# Residue replacements in a minibinder against a GP-PDE domain-containing protein

The target was a GP-PDE domain-containing protein from Enterococcus aquimarinus.

Target sequence: MYLTAHSGSDQTPENSLAFANFFKDKKGIDVIEVDVRCNPQGELVLSHDALAKKEYVRLSELLLILEGTTIKLNCDLKEANLEPQVYQLAQKNNQWSQIYLSGNVSLNYLKNWPEQLLINLENFVGRQGQSPMWDEDDACEKLEWLGQQGARVINLSHLFYTERLARKGNELELSFSLWTVDDLADIRRYQDQGIFNVTTRRAMEYLNQQEVFR

Starting binder: MTEEDKEFAKEQIERLLKMTNDELDKAQKKYAEKIESGEATKRDFTVFFLILAVKNQNLDRFK

Every structure and outcome here came from a computer model's prediction of the interface, not from measurement.

## Design 1

With the starting binder as the baseline, changing alanine 32 to leucine and asparagine 56 to aspartate sharply lowered predicted affinity. Binder Ala32 had grazed target Leu159, and binder Asn56 had hydrogen-bonded to target Asn123. Aspartate adds a charge and removes a hydrogen-bond donor, which may have mattered, but the variant could not be placed reliably.

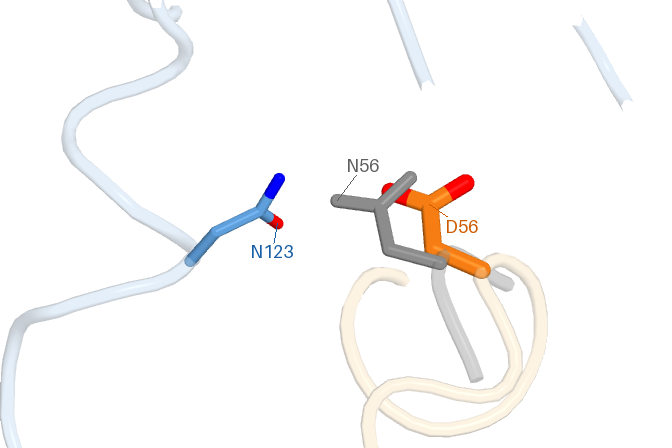
Asparagine 56 to aspartate beside target Asn123, with the old side chain gray, the new one orange and the target blue. Here and below, any dashes link polar atoms that lie close in one sampled model; the description keeps to bonds found in a majority of the models.

## Design 2

The binder with glutamate 36 to aspartate, phenylalanine 49 to methionine and asparagine 56 to serine was a much weaker predicted hit than the start. Phe49, on the binder's third helix, had nestled among target Glu122, Val125, Pro132, Met133, Trp134 and Phe160, a largely hydrophobic pocket. This design removed that ring and shortened two hydrogen-bonding side chains, leaving no dependable structure to interpret.

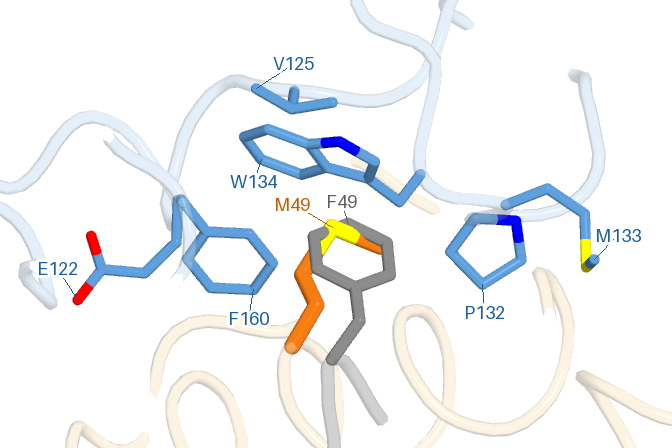
Phenylalanine 49 to methionine among target Val125, Trp134 and Phe160.

## Design 3

Methionine 1 to glutamine plus alanine 9 to valine gave stronger predicted binding than the start. At the binder's tip, Gln1 added a hydrogen bond to the backbone of target Ser131. In its first helix, Ala9 had touched only target Pro132, whereas the larger valine also reached Ser131 and Met133. Either could have improved the grip on this target loop, and both were carried forward.

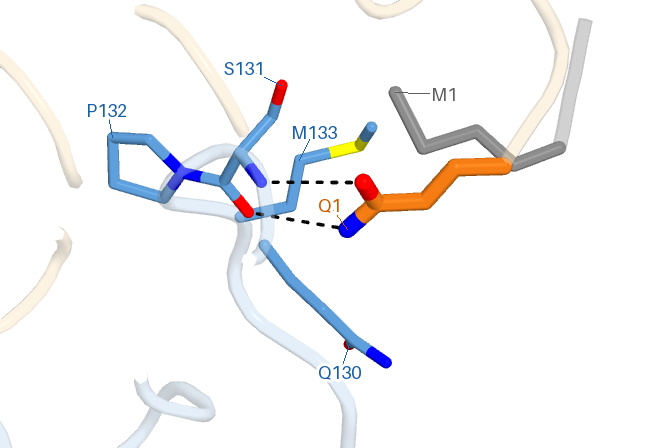
Methionine 1 to glutamine beside target Gln130, Ser131, Pro132 and Met133.

## Design 4

The modelled interaction suffered badly when the best design so far took threonine 46 to leucine, phenylalanine 49 to tryptophan and phenylalanine 62 to tyrosine. All three binder positions had bordered target Pro132, and all three grew. Crowding was plausible, though no trustworthy complex emerged to confirm it.

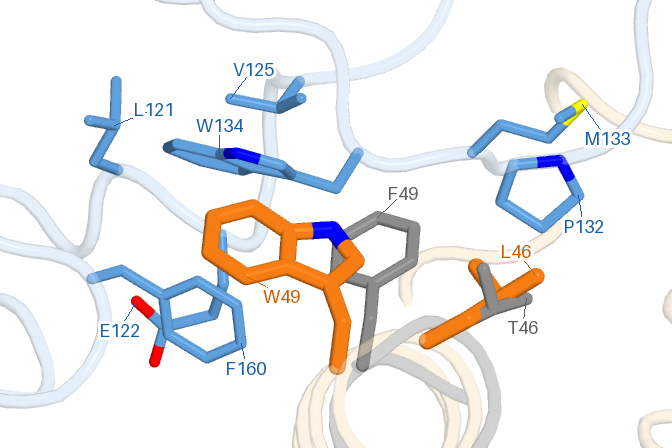
Phenylalanine 49 to tryptophan and threonine 46 to leucine near target Pro132, Met133 and Trp134.

## Design 5

Against Design 3, the variant with phenylalanine 49 to alanine and asparagine 56 to leucine lost heavily on predicted affinity. Binder Asn56 had by then only brushed target Asn123, so emptying the hydrophobic pocket seemed the likelier cause. The binding geometry was too uncertain to check this.

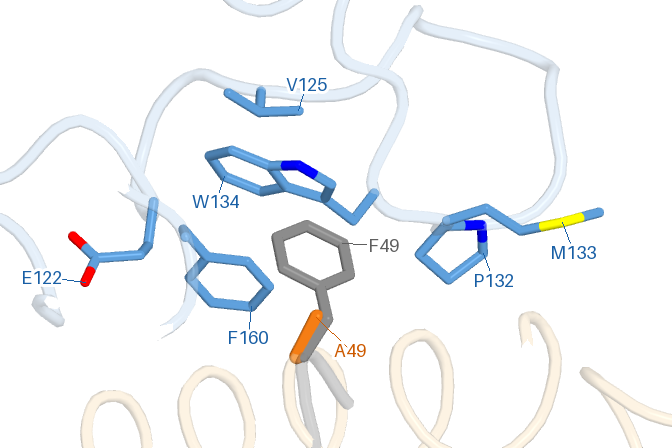
Phenylalanine 49 to alanine, overlaid on the earlier design's pose, among target Val125, Trp134 and Phe160.

## Design 6

The predicted affinity conferred by glutamate 36 to tyrosine, arginine 43 to tyrosine and phenylalanine 45 to lysine exceeded that of Design 3. On the binder's second helix, Glu36 had rested against target Leu159. Tyrosine, offering both a ring and a hydroxyl, lay against target His158, Leu159 and Asp186 and hydrogen-bonded to Asp183 and Asp186.

Binder Tyr43 met target Met133, where arginine had made no lasting contact, while binder Lys45 gave up most of the old ring's contact with target Phe160. Binder Thr46 also gained a hydrogen bond to the backbone of target Trp134. The individual contributions could not be separated, and all three replacements were carried forward.

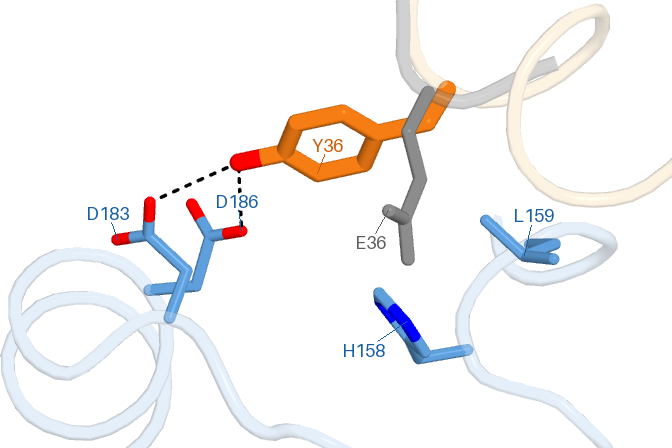
Glutamate 36 to tyrosine beside target His158, Leu159, Asp183 and Asp186.

## Design 7

With Design 6 as the baseline, alanine 32 to lysine and phenylalanine 49 to arginine lowered predicted affinity. Binder Lys32 reached target Leu159. Binder Arg49 hydrogen-bonded to the backbones of target Glu122, Pro132 and Met133 but lost touch with Val125. Those bonds may not have repaid the cost of putting a charge in greasy surroundings.

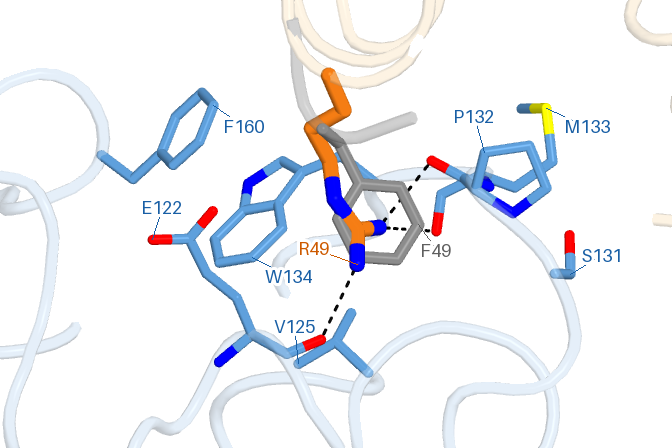
Phenylalanine 49 to arginine among target Glu122, Pro132 and Met133.

## Design 8

The binder with phenylalanine 49 to isoleucine and asparagine 58 to arginine was a predicted hit comparable to the best design so far. Binder Ile49 retained target Glu122, Val125, Trp134 and Phe160 as neighbours, suggesting that the pocket did not require an aromatic ring. Binder Arg58 still hydrogen-bonded to target Asn123, though no longer to its backbone, and reached Asn104. Neither replacement was kept.

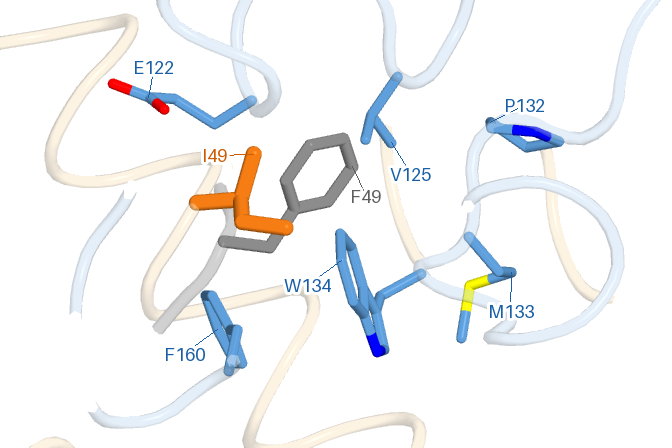
Phenylalanine 49 to isoleucine among target Val125, Trp134 and Phe160.

## Design 9

Tyrosine 43 to aspartate with asparagine 58 to tyrosine was predicted to bind far more weakly than Design 6. Binder Asp43 lost the contact with target Met133, and binder Tyr58 touched target Asn123 without either of asparagine's hydrogen bonds. The bond from binder Thr46 to target Trp134 also disappeared, so several losses probably added up.

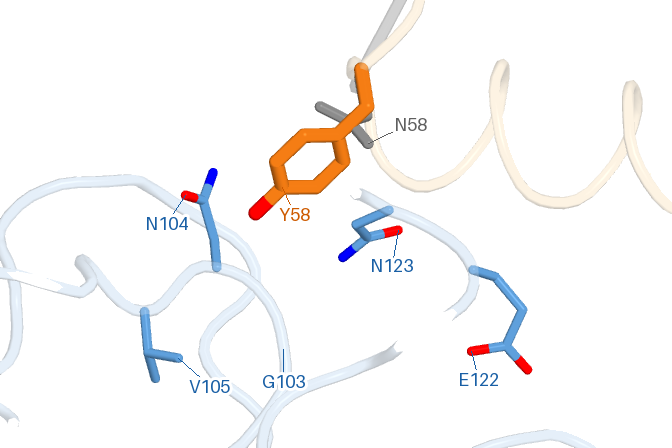
Asparagine 58 to tyrosine near target Asn104, Glu122 and Asn123.

## Design 10

Relative to Design 6, the computed interaction suffered greatly with valine 9 to glutamate and leucine 52 to valine. Binder Glu9 still lay against target Ser131 and Pro132, and binder Val52 kept target Trp179 while adding Glu122. These contacts explained little, although pressing a carboxylate against proline could have been costly.

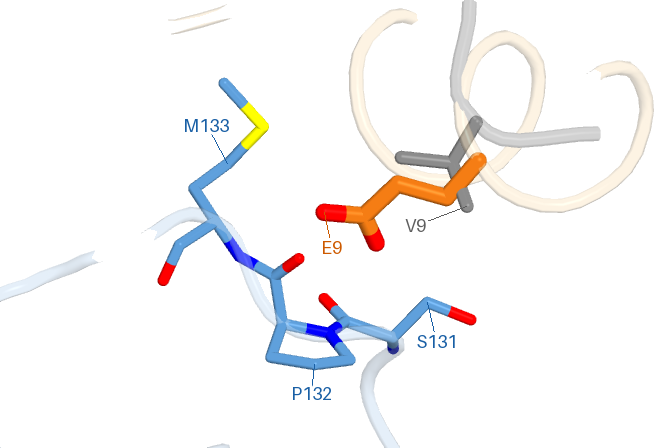
Valine 9 to glutamate beside target Ser131, Pro132 and Met133.

## Design 11

Against the best design so far, the variant with tyrosine 43 to methionine, phenylalanine 49 to leucine and leucine 50 to alanine tied on predicted affinity. Binder Met43 held on to target Met133, and binder Leu49 to target Glu122, Trp134 and Phe160. Binder Ala50 fell short of target Pro132, but the binder shifted and its Asp5 engaged target Ser131 and Pro132, perhaps compensating. Design 6 remained the baseline.

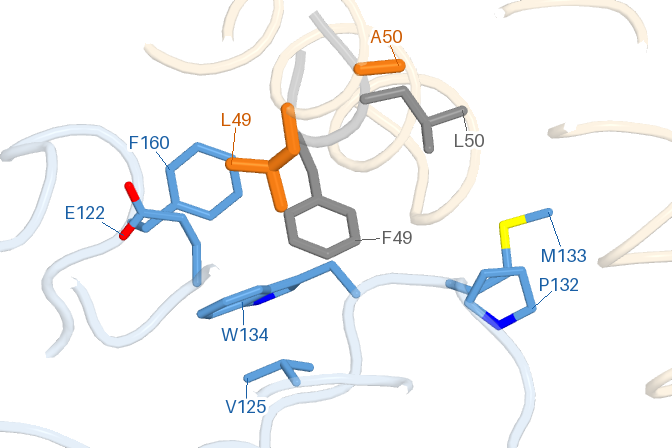
Phenylalanine 49 to leucine and leucine 50 to alanine near target Pro132, Trp134 and Phe160.

## Design 12

The predicted affinity conferred by phenylalanine 48 to tyrosine, leucine 52 to tyrosine and glutamine 57 to aspartate trailed that of Design 6. Binder Tyr48 and Tyr52 kept the old packing and added hydrogen bonds to target Ser157 and Asn120, respectively, while binder position 57 stayed off the interface. The contacts did not account for the decline.

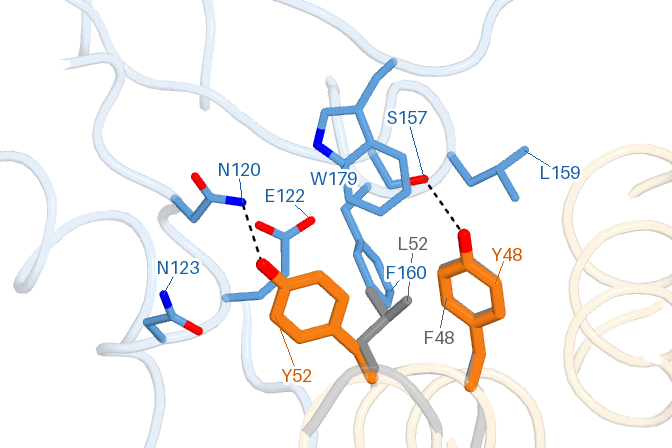
Phenylalanine 48 to tyrosine and leucine 52 to tyrosine near target Asn120, Ser157 and Trp179.

## Design 13

With Design 6 as the baseline, lysine 6 to glutamine, isoleucine 13 to tryptophan and phenylalanine 62 to tyrosine steeply lowered predicted affinity. Binder Gln6 remained marginal, and binder Trp13 found no stable partner. Binder Tyr62 hydrogen-bonded to the backbone of target Glu122 while binder Arg61 lost its own bond there, so the hydroxyl may merely have displaced an existing interaction.

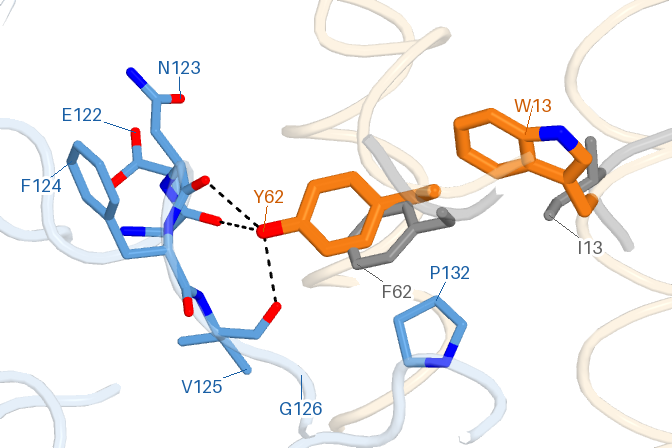
Phenylalanine 62 to tyrosine and isoleucine 13 to tryptophan with target Glu122, Val125 and Pro132.

## Design 14

The binder with lysine 6 to glutamate and leucine 52 to tyrosine was a much weaker predicted hit than the best design so far. Binder Glu6 reached target Gln130, and binder Tyr52 again bonded to target Asn120. However, binder Phe49 and Leu50 both lost target Pro132, and binder Tyr36 lost its bond to target Asp183, suggesting a poorer overall fit.

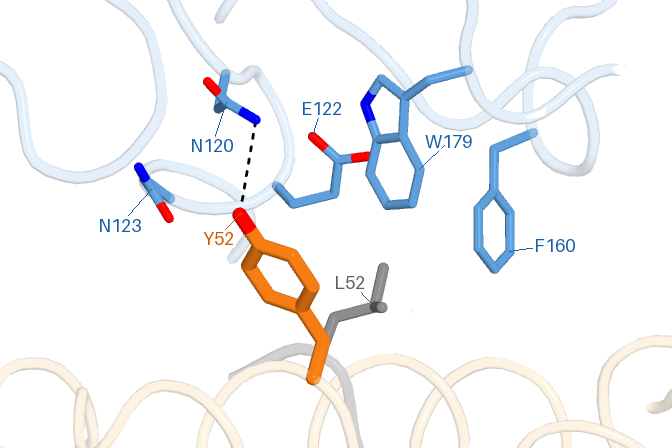
Leucine 52 to tyrosine among target Asn120, Glu122 and Trp179.

## Design 15

Aspartate 5 to tyrosine, leucine 50 to arginine and arginine 61 to histidine gave far weaker modelled binding than Design 6. Arg61, on the binder's fourth helix, had hydrogen-bonded to the backbones of target Glu122, Asn123 and Val125, whereas the shorter histidine only touched Gly126. Binder Tyr5 also lost target Met133. A new bond from binder Arg50 to the backbone of target Pro132 apparently could not compensate.

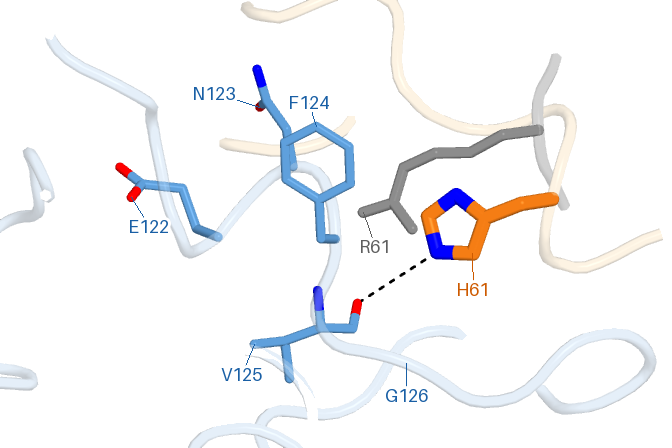
Arginine 61 to histidine beside target Glu122, Asn123, Val125 and Gly126.

## Design 16

Compared with Design 6, the predicted interaction suffered severely with isoleucine 35 to leucine and leucine 50 to methionine. Binder Leu35 still met target Leu159, but binder Met50 lost target Pro132 and binder Arg61 lost target Phe124. These modest changes left the size of the drop unexplained, especially as Design 11 had tolerated alanine at position 50.

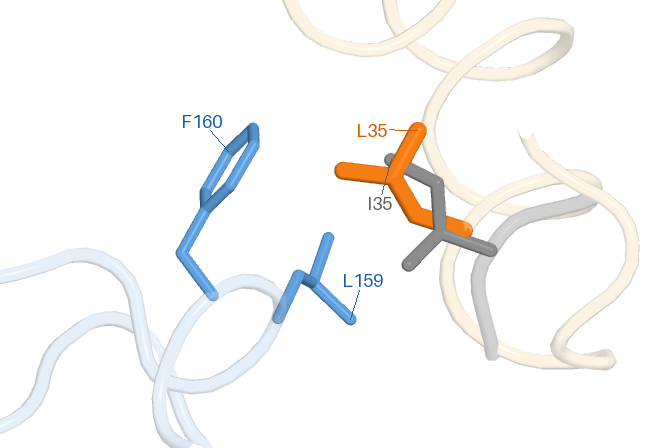
Isoleucine 35 to leucine beside target Leu159 and Phe160.

## Design 17

Against the best design so far, the variant with aspartate 5 to arginine, isoleucine 13 to methionine and arginine 61 to leucine lost by a wide margin on predicted affinity. Leucine's side chain cannot donate the hydrogen bonds that binder Arg61 had made to the target backbone. That was a plausible cause, but the model settled on no credible arrangement.

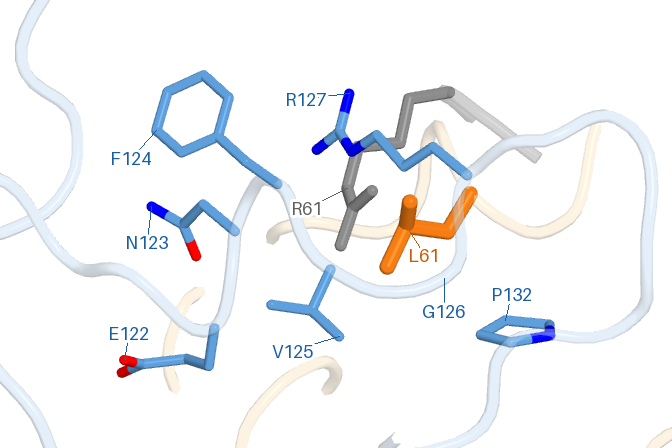
Arginine 61 to leucine with target Glu122, Asn123 and Val125.

## Design 18

The predicted affinity conferred by aspartate 5 to asparagine, asparagine 21 to phenylalanine and phenylalanine 49 to tyrosine fell far below that of Design 6. Binder Asn5 added target Pro132, and binder Phe21 added target Ala50. Binder Tyr49 hydrogen-bonded to the backbone of target Pro132 but lost Glu122, Val125 and Phe160, as though satisfying the hydroxyl had drawn the ring out of position.

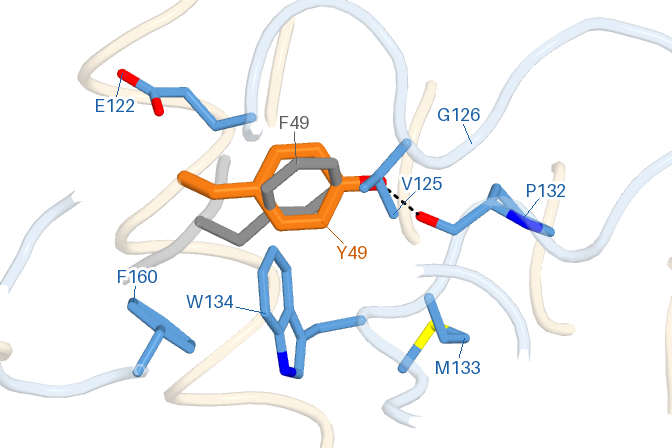
Phenylalanine 49 to tyrosine among target Val125, Pro132, Trp134 and Phe160.

## What the predictions favored

Design 6 was the best overall, with far stronger predicted binding than the start and a confidently modelled interface. It carried Gln1 and Val9 from Design 3, plus Tyr36, Tyr43 and Lys45.

Final binder: QTEEDKEFVKEQIERLLKMTNDELDKAQKKYAEKIYSGEATKYDKTVFFLILAVKNQNLDRFK

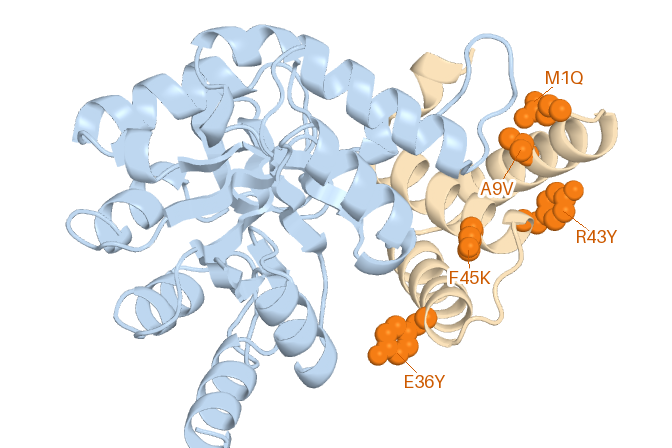
The final complex, with the target pale blue, the binder pale orange and side chains that differ from the start as orange spheres.

Because replacements always came in groups, the preferences at single positions remained inferences. At the centre, the predictions favored a substantial nonpolar side chain at binder position 49, against target Trp134 and Phe160. Phenylalanine served, and designs with isoleucine or leucine matched it. Nearby, binder Ile35 and Phe48 covered target Leu159, and binder Leu52 met target Trp179.

Along the target's Ser131 to Met133 loop, the favored binder offered a hydrogen-bonding glutamine at 1, a small hydrophobic residue at 9, tyrosine or methionine at 43 and phenylalanine at 62. Its other polar anchors included Tyr36, facing target Asp183 and Asp186, and the Asn58 and Arg61 pair, holding the target backbone from Glu122 to Val125.

The predictions went against designs with alanine, methionine, tryptophan, tyrosine or arginine at binder position 49, acidic residues at 9 or 43, tyrosine at 52, 58 or 62, or any tested replacement of Asn56 or Arg61. A new hydrogen bond alone was a poor guide, as several designs gained one and still lost predicted affinity.